Single edits to a three-helix minibinder against a GFA family protein

The target is a GFA family protein from Alphaproteobacteria, possibly one domain of a longer sequence, and the binder is a minibinder of 78 residues.

Target sequence: MADHEIAHHGSCLCGAIGFIAAGAPNWVGICHCSTCRRATGGVLMAAAGFSRARVKFSGAPARSYRSSSEVQRKFCGMCGSSLSYENERWPDDIHLMVANFARADLLRPQFHIFAGERLPWLEIVDGLPHYRGTPSEGVLES

Starting binder, the first baseline: GSKKYQKALKKAKTADAAIALLLDVVVEYGILDNDATLKSFRLFLKYLRAKKGGKPDKAKKALKKFRKALKKLIKSLN

Folding the sequences together gives this model.
Amino acid sequence: MADHEIAHHGSCLCGAIGFIAAGAPNWVGICHCSTCRRATGGVLMAAAGFSRARVKFSGAPARSYRSSSEVQRKFCGMCGSSLSYENERWPDDIHLMVANFARADLLRPQFHIFAGERLPWLEIVDGLPHYRGTPSEGVLES
Amino acid sequence: GSKKYQKALKKAKTADAAIALLLDVVVEYGILDNDATLKSFRLFLKYLRAKKGGKPDKAKKALKKFRKALKKLIKSLN
């Protein structure tokens, strides 16, 4: 009980890059936008948001791809694993890919964003709010 | 060594600076399951809960305790 509540850890596929995150994430969400799908090769992207000061990477340095003027996406140069989404508009935040956590099963999503871009053959019935765009816009996907 | 972390702690007055320092120590020394490390994390989590709960006096007290625990942990390093 206590240990998994104090810190989370994970790594890229090959193990060259590890990370530790102190405490519970600020949020866990699923993004359906085409950019996140292309960046990860997945049909959706689950991310956990943390204050940057609570996250420490170890091992090999991550590579970075600037996918827009404000967004960098970090990944492992050895195995390709997507690691983080980092937006310069919010320099104190980092979004870590849920799939890379050792106990990803403890990081339950709380909402979906950009559900208007969800692949039409992907049906998810989970009782969570599915926002067409962002939660602050408040428009739910029907 | 621990000397660089002792110097860094003197400068790490904010909760963000102090937790970043703890994570640096944990990574360098591989000591996540160490009792002093766990105590330091628990005190930091107490700070987070107090801050999230809008309790500035409790948060200030927890940060002070966190920094004291971190100081003790750092002094115990080789």

Nothing here was measured in a laboratory: the structures are computed models, and each edit's effect was called from how a structure prediction model scored the interface.

The first candidate carried I19H, and this variant showed reduced predicted binding to the target. In the baseline, I19 sits on the binder's second helix and rests against A22 and A53 of the target, two small nonpolar residues. No reliable position could be modelled for H19, so its new contacts are unknown. A likely reason is that a polar ring is a poorer partner for two alanines than a plain hydrocarbon chain. The baseline was kept.

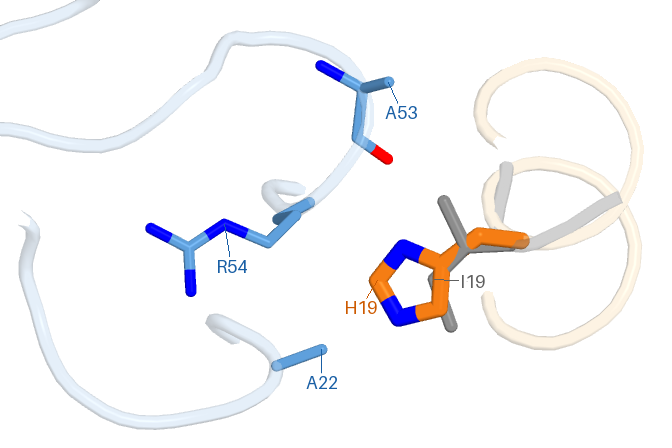
I19H, with the old side chain in gray, the new one in orange and target residues A22, A53 and R54 in blue; the variant is laid onto the earlier design's pose. These views use one predicted model apiece and draw its polar contacts as dashes; the description keeps to bonds found in a majority of the models.

The next candidate tried L23M, also on helix 2. With this edit, the binder likely ranks below the running best. L23 touches four target residues in the baseline: I20, R54, V55 and K56. The model gave no dependable placement for M23. Methionine is nonpolar too, so greasiness alone was apparently not enough; perhaps the compact, branched shape of leucine matters here. The baseline did not change.

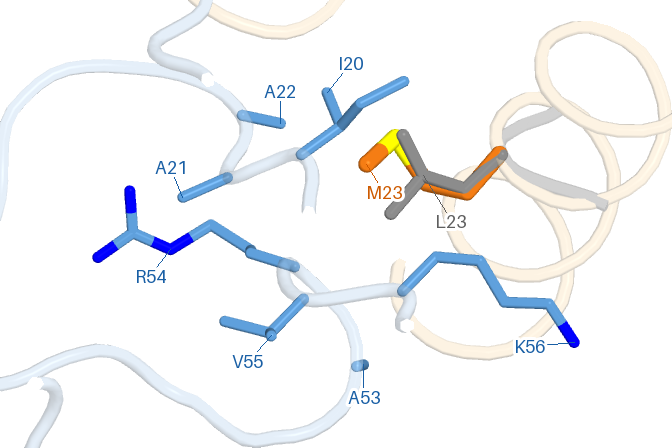
L23M, shown with target residues I20, A22, R54, V55 and K56 among its neighbors.

Position 19 came up again with I19F. When the phenylalanine is introduced, the complex with the target is predicted to be weaker. The baseline isoleucine lies on the target's A22 and A53, and the model could not place F19 with any certainty. This ring is nonpolar, unlike histidine's, so polarity cannot be the whole story at this site; the bulk of a ring may be the shared difficulty. I19 stayed in the baseline.

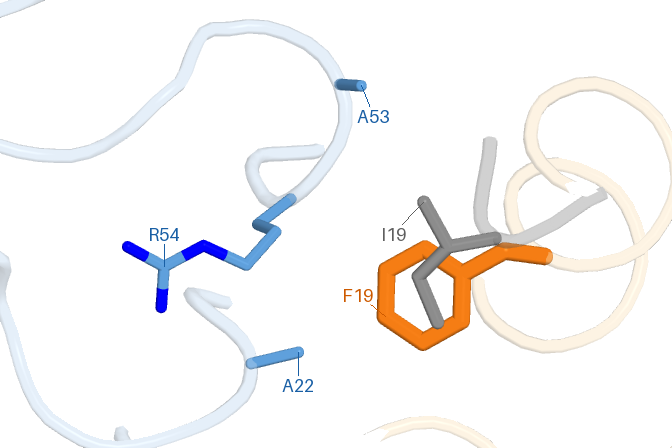
I19F, shown with target residues A22, A53 and R54.

I19W put the largest natural side chain at the same spot. The variant showed reduced predicted binding to the target. Again the contacts at stake were those of I19 with A22 and A53, and again the new residue had no trustworthy position. The result is consistent with limited room beside the two alanines. The baseline carried on unchanged.

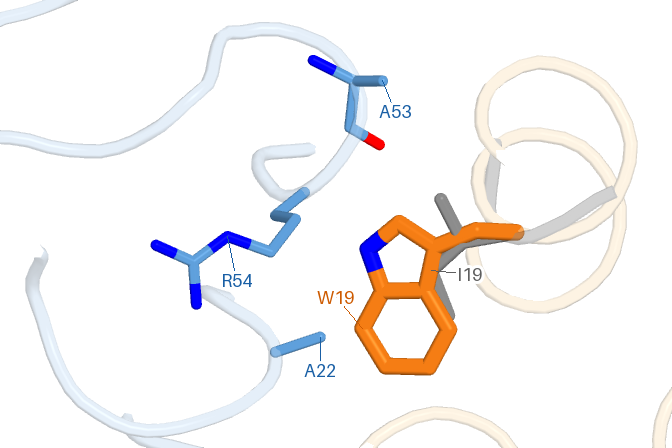
I19W, laid onto the earlier design's pose, with target residues A22, A53 and R54.

F41V moved to the binder's third helix. With F41V, the binder likely ranks below the baseline. F41 lies against I6, on a target helix, and A22, on a strand. Valine is nonpolar as well but much smaller, and it probably covers less of that surface. Where V41 would settle was left unclear by the model. F41 was retained.

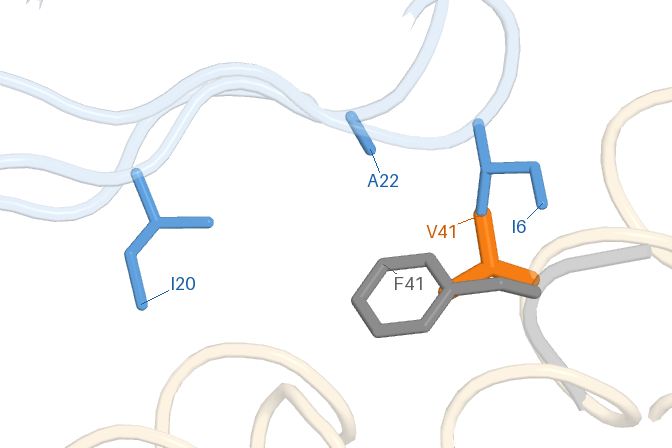
F41V, shown with target residues I6, I20 and A22.

D16V replaced an acidic residue on helix 2 with a nonpolar one. When it is introduced, the complex is predicted to be weaker. D16 sits against the target's A53, and V16 could not be positioned reliably. One might expect valine to suit an alanine neighbor, so this single contact does not explain the loss. The baseline kept D16.

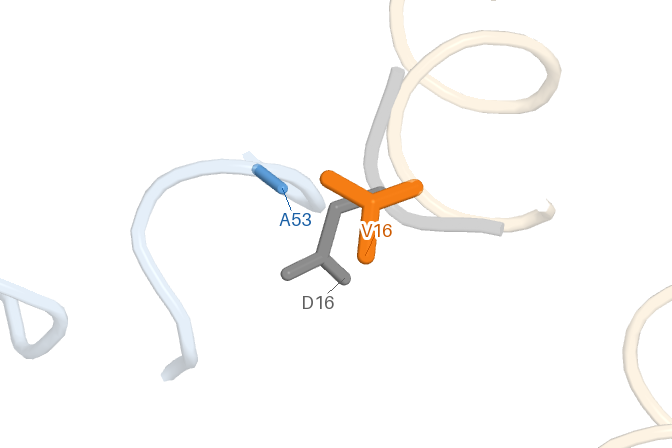
D16V, shown with target residue A53.

L23H returned to the leucine that meets I20, R54, V55 and K56 of the target. The variant showed reduced predicted binding. The model offered no firm placement for H23. Histidine gives up nonpolar surface that leucine can set against I20 and V55, which is a plausible cause. Together with L23M, this suggests that the site is particular about both polarity and shape. L23 remained.

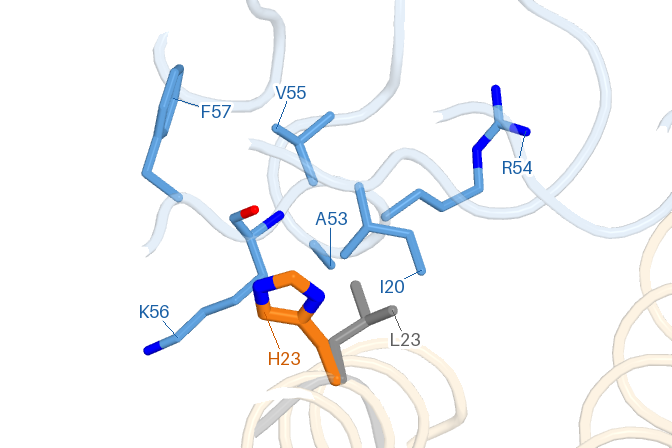
L23H, laid onto the earlier design's pose, with target residues I20, R54, V55 and K56 among those drawn.

L45I was a conservative edit on helix 3. With L45I, the binder likely ranks alongside the running best. L45 touches the target's I6 in the baseline, and I45 touches the same residue. The two side chains are equal in size and equally nonpolar, so a similar result is easy to accept. With no gain predicted, the edit was not carried forward and L45 stayed.

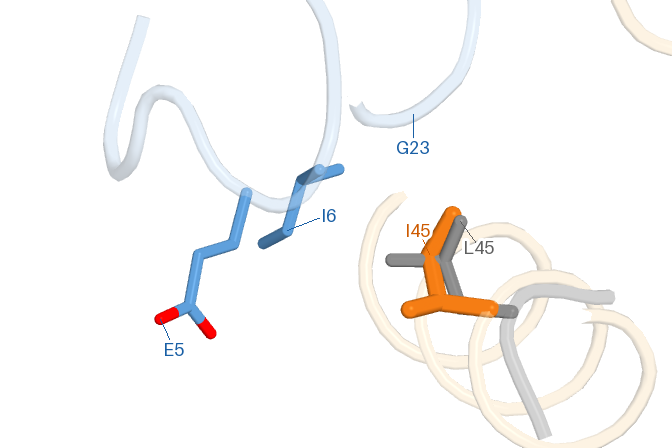
L45I, shown with target residues E5, I6 and G23.

D16R reversed the charge at position 16. When the arginine is introduced, the complex with the target is predicted to be weaker. The baseline aspartate rests on A53, and the model had no settled place for R16. Since neutral valine also fell short here, the negative charge itself may be useful, although the listed contact shows no charged partner for it. The baseline still held D16.

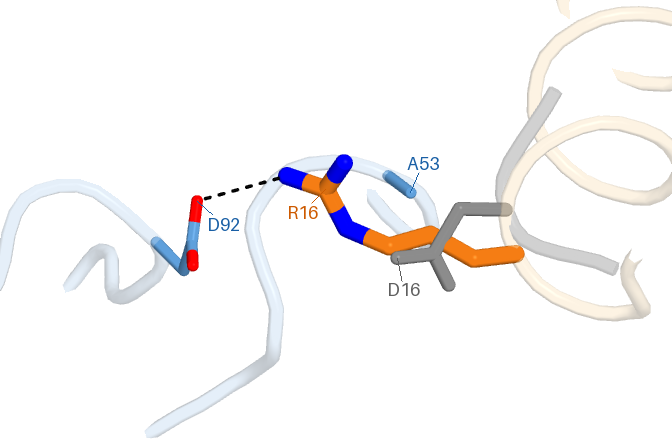
D16R, shown with target residues A53 and D92.

F41R placed a long, positively charged chain where the phenylalanine meets I6 and A22. The variant showed reduced predicted binding to the target. No confident location emerged for R41. Both target neighbors are nonpolar, so a charge there would probably lose its contact with water and get little in return. F41 was kept.

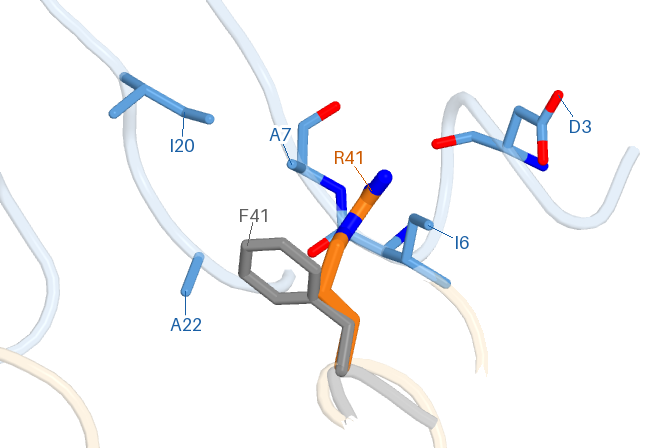
F41R, laid onto the earlier design's pose, with target residues D3, I6, A7, I20 and A22.

F44E tested an acid one helical turn or so further along helix 3. With F44E, the binder likely ranks below the baseline. F44 lies on the target's A22 and R54. An acid could in principle attract R54, but the model placed E44 nowhere with assurance, and the loss of a broad nonpolar ring beside A22 may have outweighed any such attraction. The baseline was unaltered.

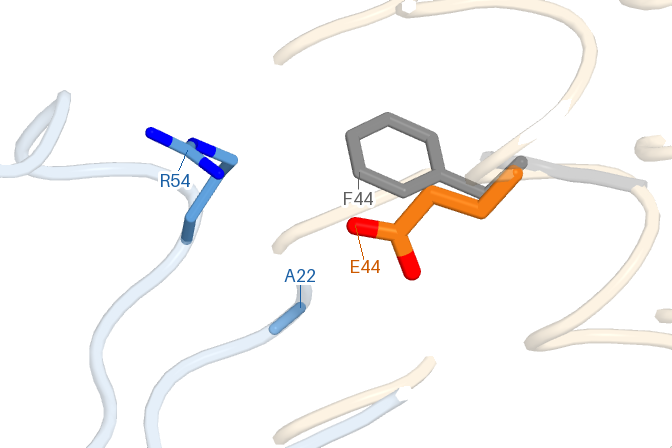
F44E, laid onto the earlier design's pose, with target residues A22 and R54.

V27W enlarged a small residue on helix 2. When it is introduced, the complex is predicted to be weaker. V27 touches K56 and S58, both on a target strand. Tryptophan is far bulkier than valine and probably does not fit the space between the helix and that strand; its position in the model could not be relied on. V27 stayed in place.

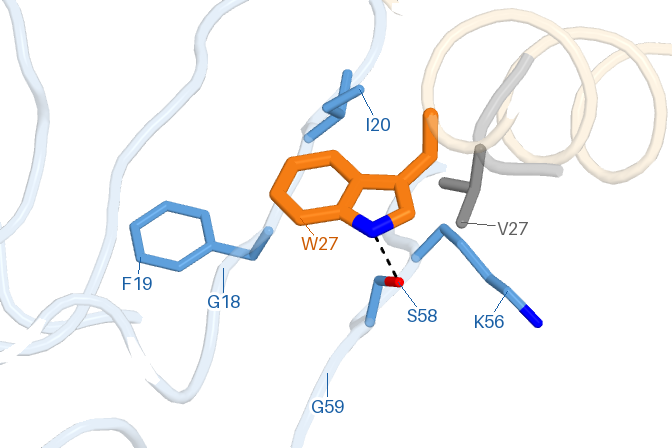
V27W, shown with target residues I20, K56 and S58 among its neighbors.

F41E brought the opposite charge to position 41. The variant showed reduced predicted binding to the target. As before, the contacts at risk were those of F41 with I6 and A22, and E41 had no dependable pose. With arginine and glutamate both falling short, the sign of the charge seems not to matter; a charge of either kind appears unsuited to these nonpolar neighbors. The baseline kept its phenylalanine.

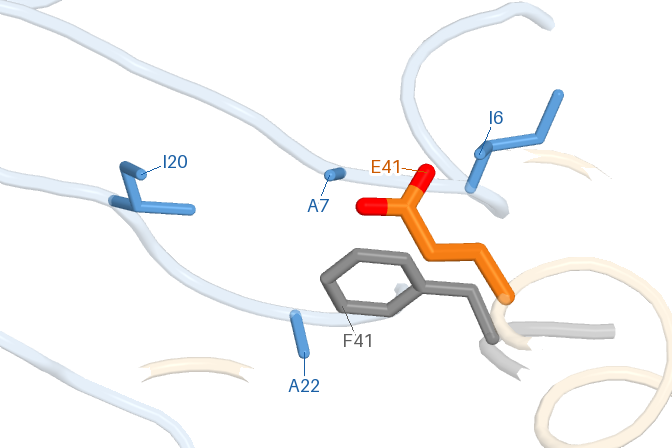
F41E, shown with target residues I6, A7, I20 and A22.

I19Y set a ring with a hydroxyl group against the target's A22 and A53. With I19Y, the binder likely ranks below the running best. Y19 could not be placed with confidence either. Histidine, phenylalanine, tryptophan and tyrosine have now all been predicted worse than isoleucine here, and what they share is a ring, which supports bulk or shape as the problem. I19 was retained.

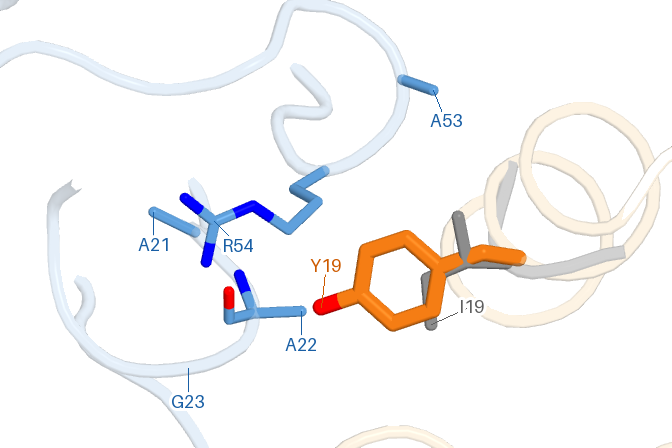
I19Y, laid onto the earlier design's pose, with target residues A22, A53 and R54 among those drawn.

D24S removed a charge from helix 2. When the serine is introduced, the complex with the target is predicted to be weaker. In the baseline, D24 forms a salt bridge with the target's K56. Serine is polar but uncharged, so it cannot replace that pairing, which is the likely cause. The model did not fix S24 in any reliable position. D24 remained.

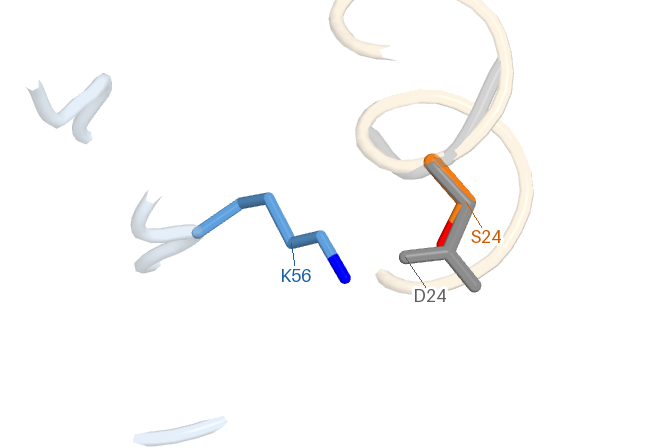
D24S, laid onto the earlier design's pose, with target residue K56.

L32F changed a residue in a loop of the binder. The variant showed essentially unchanged predicted binding to the target. L32 makes only slight contact with A7 in the baseline, whereas F32 reaches H9 and I20, both on target strands. The larger ring thus gained neighbors without a predicted benefit, and the contacts do not say why. The baseline kept L32.

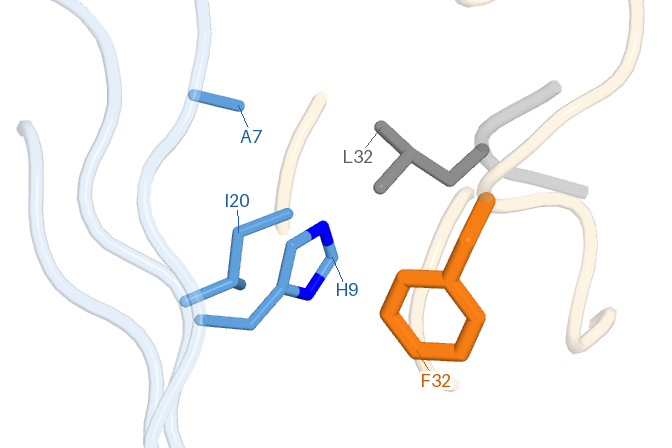
L32F, shown with target residues A7, H9 and I20.

L45Q went back to the helix 3 position that touches I6. With L45Q, the binder likely ranks far above the running best. In place of the leucine's nonpolar contact, the side chain of Q45 makes a hydrogen bond to the backbone of A24, in a target loop. Isoleucine had kept the old contact and gained nothing, so the polar group is the probable source of this large improvement. L45Q was carried forward into a new baseline.

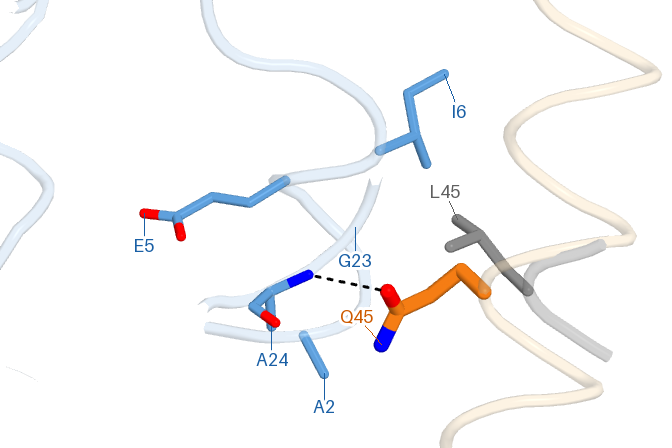
L45Q, shown with target residues E5, I6, G23 and A24 among its neighbors.

L38M was then added to the design holding Q45. When it is introduced, the complex is predicted to be tighter. L38, on helix 3, had only a marginal contact with I6 in this baseline. M38 lies against D3, I6 and A7. Methionine's longer, flexible nonpolar chain probably lets it reach more of the target here. The edit was kept, and the baseline now carried both Q45 and M38.

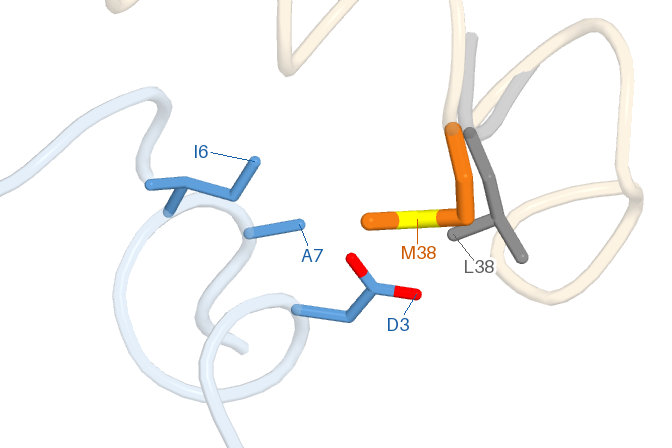
L38M, shown with target residues D3, I6 and A7.

R49D swapped a positive charge for a negative one farther along helix 3. The variant showed improved predicted binding to the target. Neither R49 nor D49 holds a steady contact with the target, and elsewhere F41 lost its contact with I6. The contacts therefore do not explain the gain; an effect of charge at a distance, or within the binder, is possible but unproven. R49D joined the baseline.

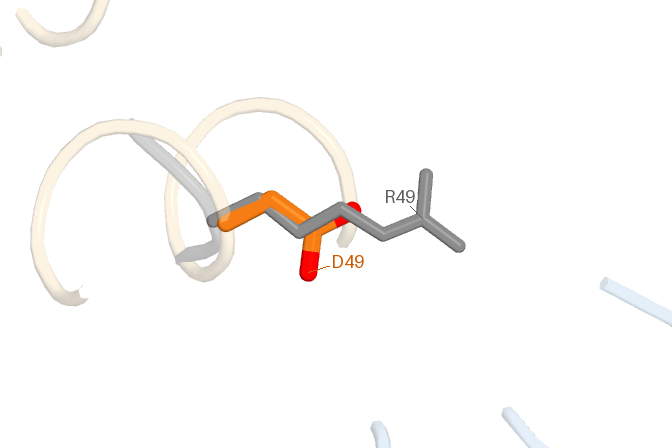
R49D, with no target residue close enough to be drawn.

That made the overall best design the start plus L45Q/L38M/R49D, predicted to be far better than the starting binder.

Final binder: GSKKYQKALKKAKTADAAIALLLDVVVEYGILDNDATMKSFRLFQKYLDAKKGGKPDKAKKALKKFRKALKKLIKSLN

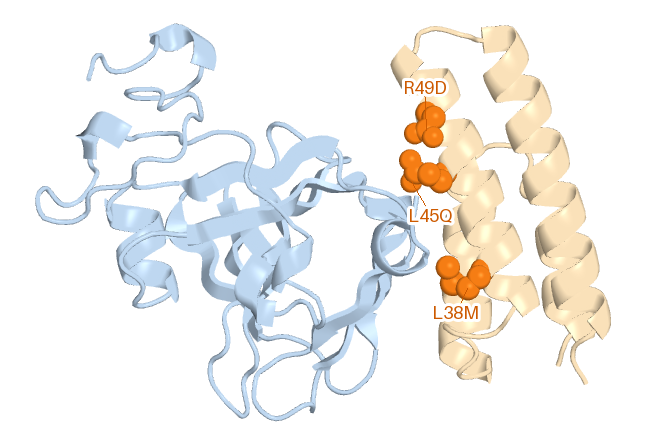
The whole final complex, with the target in pale blue, the binder in pale orange and the side chains that differ from the start as orange spheres.

For this target, the predictions favor a mostly nonpolar interface with a few well-placed polar groups. On helix 2, position 19 wants isoleucine against A22 and A53, and all four rings tried there should be avoided. Position 23 favors leucine over methionine or histidine beside I20, R54, V55 and K56. Position 27 favors a small valine over tryptophan. D24 is worth keeping for its salt bridge with K56, and D16 for reasons its contact leaves open.

On helix 3, position 41 favors a large nonpolar ring; valine and both charges did worse. In the final model F41 rests on A7 and A22. F44 is best left beside A22 and R54, at least in preference to glutamate. Position 45 rewards a side chain that can hydrogen-bond to the backbone of A24, and position 38 a long, flexible nonpolar one near D3, I6 and A7. The final model also pairs R42 with D3 in a salt bridge, though no edit tested that residue. Aspartate at position 49 is favored, but without a contact to explain it, that lesson should be carried to other designs with caution.